Biochemist: What surface does the binder cover on our target, 2-amino-4-hydroxy-6-hydroxymethyldihydropteridine pyrophosphokinase from a gammaproteobacterium? Here are the sequences.

Target: MRRYDRAMSHSTTQHALVALGSNLDDPATQLKRAILHLKLHSEGSFVCSSIYRTPPHAMPEGTPDFANAVVRLQTTQSGPELLSFLNSLEVFFGRPANHEKNVSRVLDLDLIALGGVISQTDKLTLPHPRAAVRDFVLQPIVEIWPNYRLPGFEASASELLARLGSSPLQYWDAPDY

Starting 77-residue minibinder: QLSPEERRRRREEKERKRRQLRELGEELLALHDQAEMLFKKRGKEGGNSEAFREALKEIKIRSRLIISQFIKLAQQL

Structure prediction before any mutation:
Amino acid sequence: MRRYDRAMSHSTTQHALVALGSNLDDPATQLKRAILHLKLHSEGSFVCSSIYRTPPHAMPEGTPDFANAVVRLQTTQSGPELLSFLNSLEVFFGRPANHEKNVSRVLDLDLIALGGVISQTDKLTLPHPRAAVRDFVLQPIVEIWPNYRLPGFEASASELLARLGSSPLQYWDAPDY
Amino acid sequence: QLSPEERRRRREEKERKRRQLRELGEELLALHDQAEMLFKKRGKEGGNSEAFREALKEIKIRSRLIISQFIKLAQQL
Repeated sequence: MRRYDRAMSHSTTQHALVALGSNLDDPATQLKRAILHLKLHSEGSFVCSSIYRTPPHAMPEGTPDFANAVVRLQTTQSGPELLSFLNSLEVFFGRPANHEKNVSRVLDLDLIALGGVISQTDKLTLPHPRAAVRDFVLQPIVEIWPNYRLPGFEASASELLARLGSSPLQYWDAPDY
Repeated sequence: QLSPEERRRRREEKERKRRQLRELGEELLALHDQAEMLFKKRGKEGGNSEAFREALKEIKIRSRLIISQFIKLAQQL
């Protein structure tokens, strides 16, 4: 008989935070489609923020507003495995129907945090390097997990959001799920 | 570096894989529609019944299998 060490199989379930963004003609609907698949992918609990409207930052004139949300899901996947899944969803649901040539930023999925993992590899930085300074990430997190602390941060998401001094994001819609 | 026949074979292989990705995507969209209907029924018929839980479990299992195949195939392109 062989005694296989399951430690390498990621038996521990962790919470992951995923930020979603879209600025298509109907970006709230695009987020809702992606949110459903994130819910199906969760191995346990699933929580989704409201969908918020945010103005585009550092974008050409005439760029539509973004729809933004954050979800918390449970997974036994590693950071690279979860990131690979998110990238595939971006390709599948975010791709324009006509062709590849233009604003392929139909759907953005960012892995914000995975459990307490702190990582800075060529492939993956966790927590997401800009999460602590983005109101469109922090405000949705505060909605679903007010006292959450990004790994490596002493301040909570609520405190980080307050430090930005930003005006509250505009509510756009509720997730259907 | 490559013969014309080898370039043709590589293009045909990539085209087959892209076709397979589209087919997996269509199957995933169909599961999306099934899940959407399932959650709508939950609101009408008193959610969290045994039938609802079994249907959702089946959708989750199939969705994970399709997405796993999609990821593997997409990495080859």

Structural biologist: Mainly two target helices, one bearing R33, L36, H37 and L40, the other F85, S88, V91 and F92, plus loop residues including D176 and Y177. Every structure and outcome we discuss is computed rather than measured.

Biochemist: Would F39→Y, in the binder's first helix, help or hurt the predicted interaction?

Structural biologist: Neither, really. The model cannot place the binder confidently with or without the added hydroxyl, so the start remains our baseline.

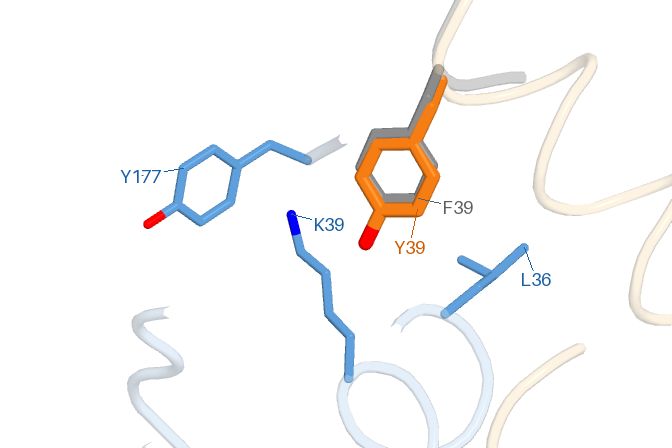
F39→Y near target L36, K39 and Y177, with the old side chain gray, the new one orange and target residues blue. Each close-up shows one of several predicted models, with close polar atoms joined by dashes; the discussion ignores those that don't recur across predictions.

Biochemist: Does the H32→E variant lose predicted affinity?

Structural biologist: No, it gains a great deal and becomes the baseline. A confident pose appears, in which this first-helix glutamate forms a salt bridge with target R33 and hydrogen-bonds to target H37. A carboxylate can accept bonds from both, which probably anchors the helix.

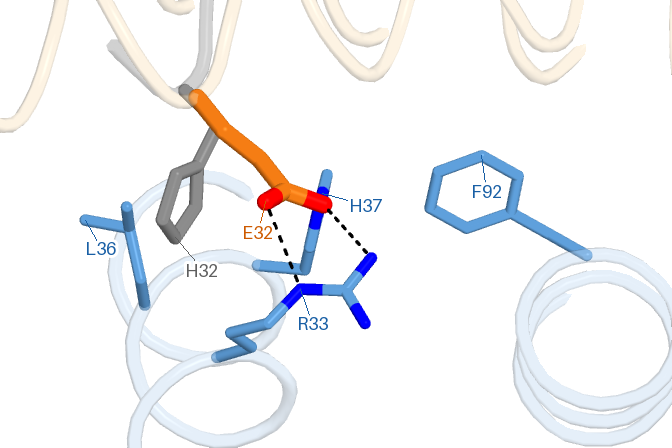
H32→E with target R33, L36, H37 and F92.

Biochemist: Should I prioritize R64→H + I71→T, in the second helix?

Structural biologist: No, predicted binding falls. Binder R64 bonds to the target's H41 backbone and pairs with its E43, whereas the shorter histidine only grazes target F85. Threonine trades packing on target S84 for hydrogen bonds to S88. Losing the arginine may be the cost, but neither mutation is tested alone.

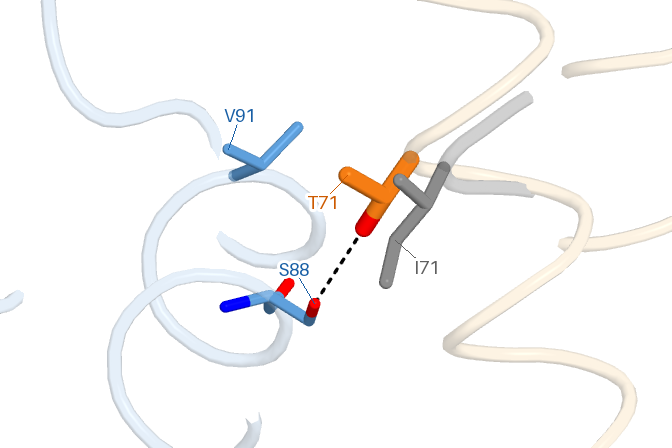
I71→T near target S88 and V91, with the old binder laid onto the new pose.

Biochemist: In the model, does G25→L + E32→Q tighten or loosen the complex?

Structural biologist: It loosens it greatly, and no reliable pose remains. Glutamine lacks the charge that pairs with target R33, a plausible cause. However, leucine also adds bulk where binder G25 just brushes target F92.

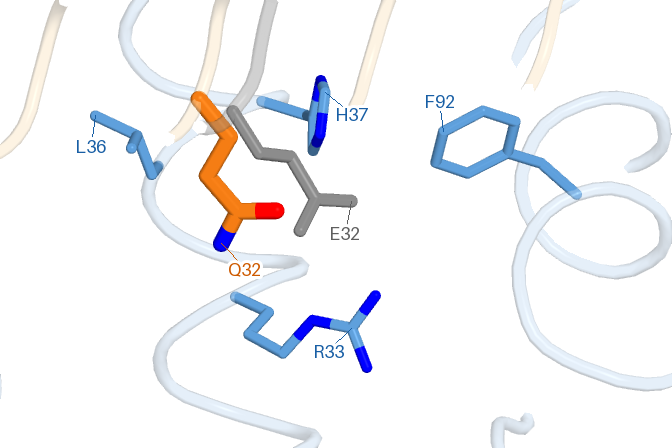
E32→Q with target R33, L36, H37 and F92.

Biochemist: Is F39→Y + I66→V predicted to be harmful or helpful?

Structural biologist: Harmful. Tyrosine lies against target L36, K39 and Y177 just as phenylalanine does, and neither residue at binder position 66 keeps a target contact. Binder L28 leaves target H37, but the contacts don't really explain the decline.

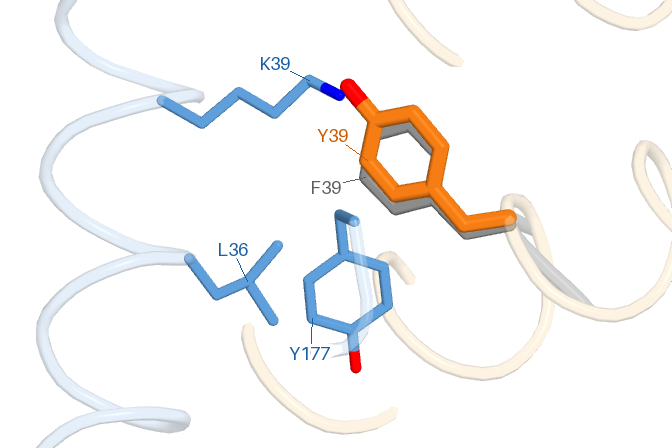
F39→Y with target L36, K39 and Y177.

Biochemist: Is G43→K + A74→V expected to bind less well than the baseline?

Structural biologist: No, better, and both mutations carry forward. Neither original residue holds a steady contact. Now the first-helix lysine forms a salt bridge with target D176, and the second-helix valine packs against target V91. Binder R42 also bonds to the target's Y177 backbone. Charge pairing and extra nonpolar contact could both contribute.

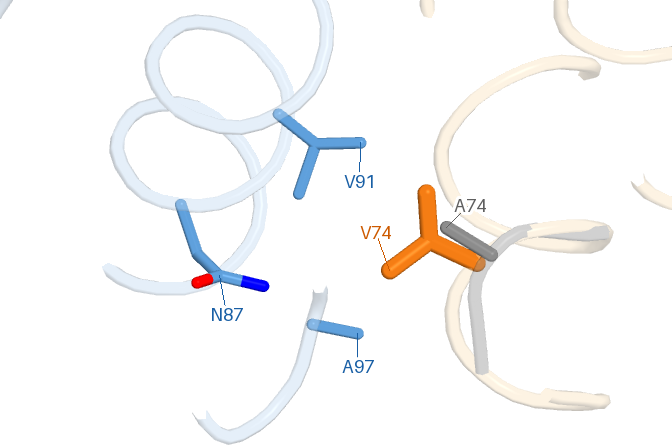
A74→V with target N87, V91 and A97.

Biochemist: Would S63→P help or hurt in the model?

Structural biologist: Hurt. Binder S63 rests on target L40, while proline scarcely reaches L40 or H37. The pose shifts, pulling binder L29 off target F92 and bringing binder E36 near the like-charged target D176. Proline lacks a backbone NH, so it probably distorts the second helix.

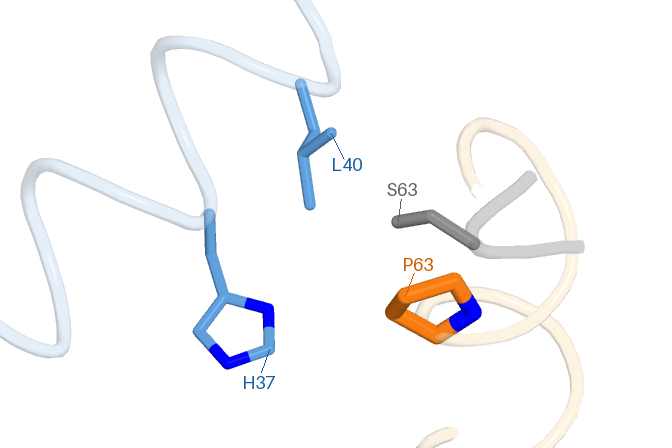
S63→P with target H37 and L40.

Biochemist: Does F70→Y + I71→R lose predicted affinity?

Structural biologist: No, it is about preserved, and the baseline stays. The pose shifts, and the ring at binder position 70 keeps target V91 and F92 but leaves S88. Arginine replaces isoleucine's packing on target S84 and F85 with hydrogen bonds to S88 and the S84 backbone, which may offset the loss.

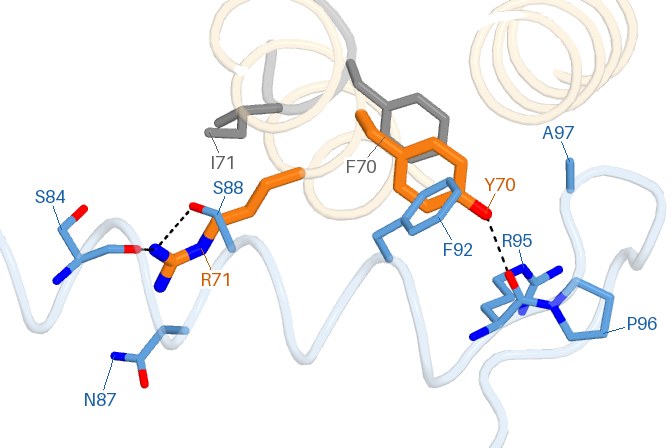
F70→Y + I71→R near target S84, S88 and F92, with the old binder laid onto the new pose.

Biochemist: Should I put E32→G + R64→P high on my list?

Structural biologist: No, predicted binding falls sharply. Glycine gives up the bonds to target R33 and H37, proline loses those to target H41 and E43, and the binder moves. Both residues also tend to destabilize helices, so I can't divide the blame.

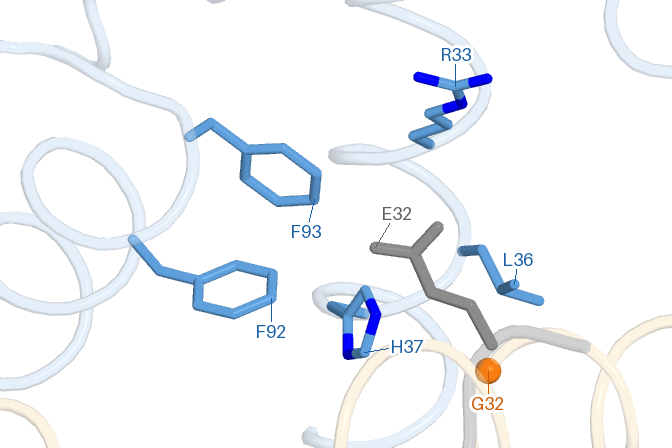
E32→G with target R33, L36, H37 and F92.

Biochemist: Does L29→S + K60→E tighten or loosen the modelled complex?

Structural biologist: Neither, so we keep the baseline. Serine retains little of leucine's contact with target F92. Glutamate still leans on target L40 but loses lysine's bond to the target's S42 backbone, and binder R64 loses its salt bridge. These contacts appear dispensable here.

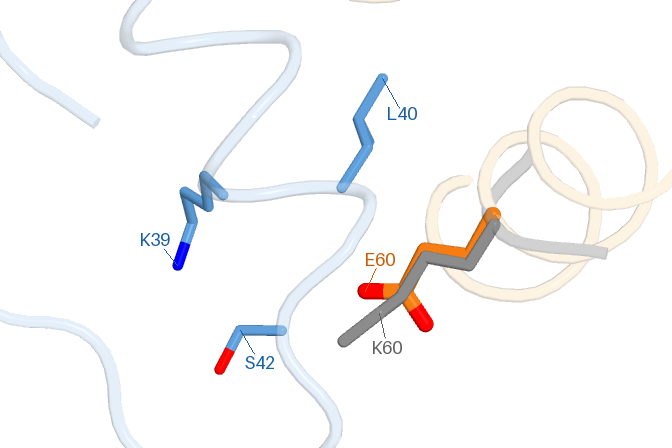
K60→E with target K39, L40 and S42.

Biochemist: Do the predictions call S63→Y + I67→M harmful or helpful?

Structural biologist: Helpful, and this becomes the baseline. Where serine meets only target L40, tyrosine spreads across H37, L40 and H41 and hydrogen-bonds to H37. Methionine packs on target F85, as isoleucine does. The ring, offering both broad surface and a polar group, is the likelier contributor, though the mutations come together.

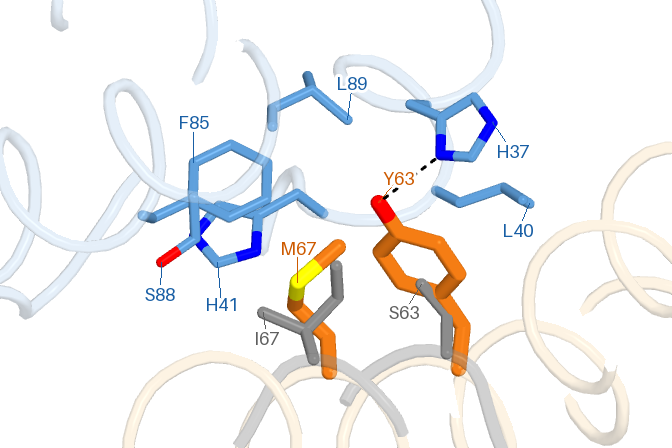
S63→Y + I67→M with target H37, L40, H41 and F85.

Biochemist: Does R22→V + A35→G bind less well in the model?

Structural biologist: No, about as well, so the baseline stands. Binder position 22 has no lasting target contact either way. Glycine loses most of alanine's packing on target L36 and L40, while binder E36 gains a hydrogen bond to target Y177, perhaps compensating.

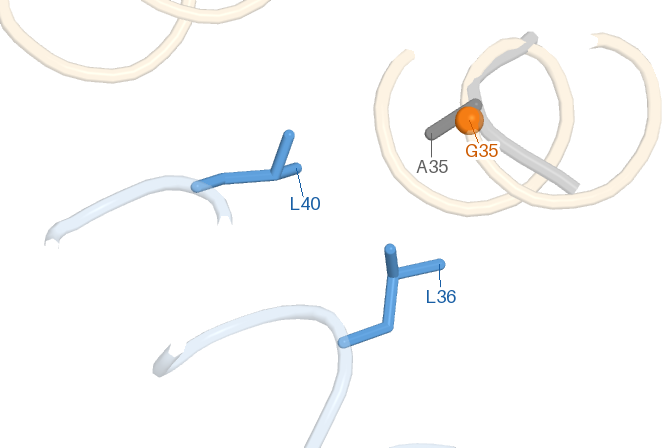
A35→G with target L36 and L40.

Biochemist: Would L29→R + F39→Y help or hurt predicted binding?

Structural biologist: Neither, and we keep neither mutation. Arginine packs on target F92 as leucine does, though its charge sits near target R33. Tyrosine again matches phenylalanine's contacts. That hints that I66→V is behind the earlier decline, although the baseline differs.

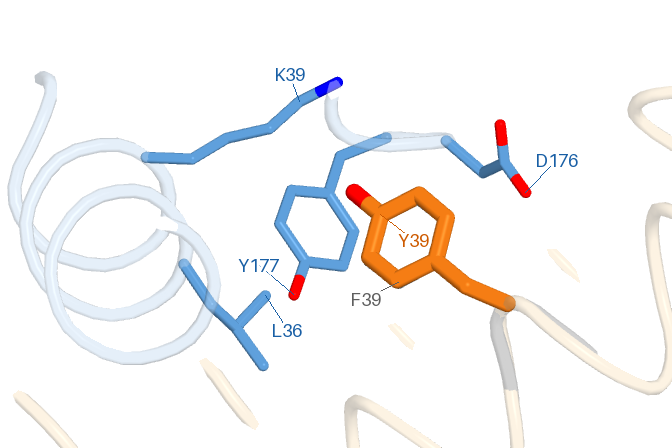
F39→Y with target L36, K39, D176 and Y177.

Biochemist: Does L29→M + I71→T cost any computed affinity?

Structural biologist: No, it holds roughly level, leaving the baseline in place. Methionine preserves the contact with target F92. Threonine exchanges target F85 for S84 and S88, hydrogen-bonding to the latter, and binder M67 gains target S88 and L89. Threonine's acceptance here casts more suspicion on R64→H in the earlier pair.

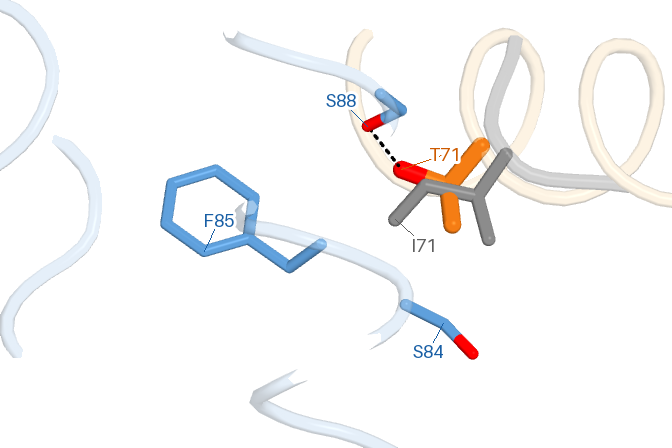
I71→T with target S84, F85 and S88.

Biochemist: Should I prioritize L56→D + M67→R?

Structural biologist: No, expected binding drops. Aspartate loses leucine's slight touch on target L40. Arginine still packs on target F85, but brings charge to a nonpolar patch, which may be costly. Binder I59 also leaves target L40, and binder K43 loses its salt bridge to target D176.

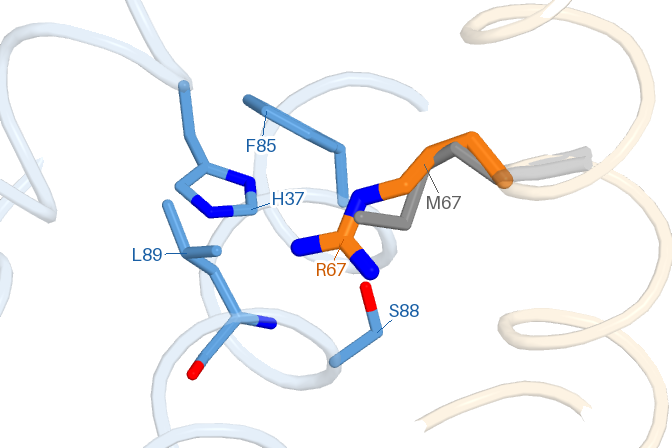
M67→R with target H37, F85, S88 and L89.

Biochemist: Does Y63→W tighten or loosen the computed complex?

Structural biologist: Neither, appreciably. Tryptophan keeps tyrosine's packing and the hydrogen bond to target H37, and also reaches target F85, but binder A35 and I59 lose target L40. Either hydrogen-bonding ring seems to suit this site.

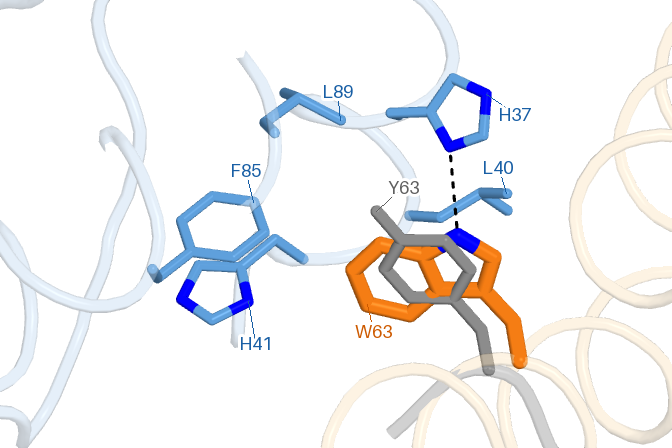
Y63→W with target H37, L40, H41 and F85.

Biochemist: Which design comes out best overall?

Structural biologist: The one carrying H32→E + G43→K + S63→Y + I67→M + A74→V. It has a confident modelled interface and is predicted to bind far better than the start.

Its sequence is: QLSPEERRRRREEKERKRRQLRELGEELLALEDQAEMLFKKRKKEGGNSEAFREALKEIKIRYRLIMSQFIKLVQQL

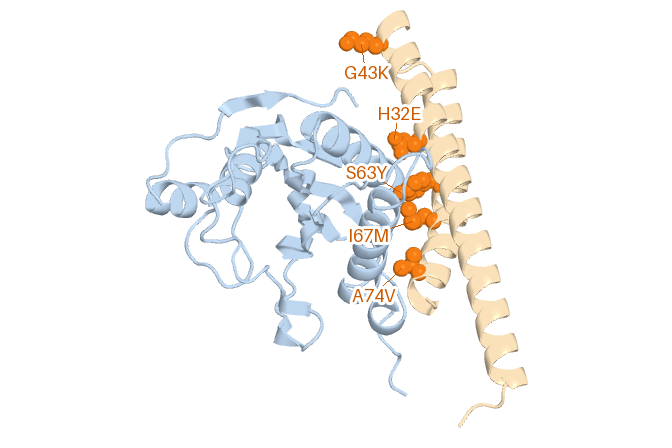
The whole final complex, with the target pale blue, the binder pale orange and side chains that differ from the start as orange spheres.

Biochemist: So what does this target want from a binder?

Structural biologist: The predictions most clearly favor glutamate at binder position 32, facing target R33 and H37. They also favor tyrosine or tryptophan at 63 over target H37, L40 and H41 and, on evidence from paired mutations, lysine at 43 for target D176 and valine at 74 for target V91. Binder rings at 39 and 70 cover target L36 and F92 respectively, and a nonpolar residue at 67 meets target F85. Binder positions 29 and 71 tolerate varied side chains.

The predictions argue against proline in the second helix and, less certainly, against removing the charge at binder position 32 or introducing charges at 56 and 67 together.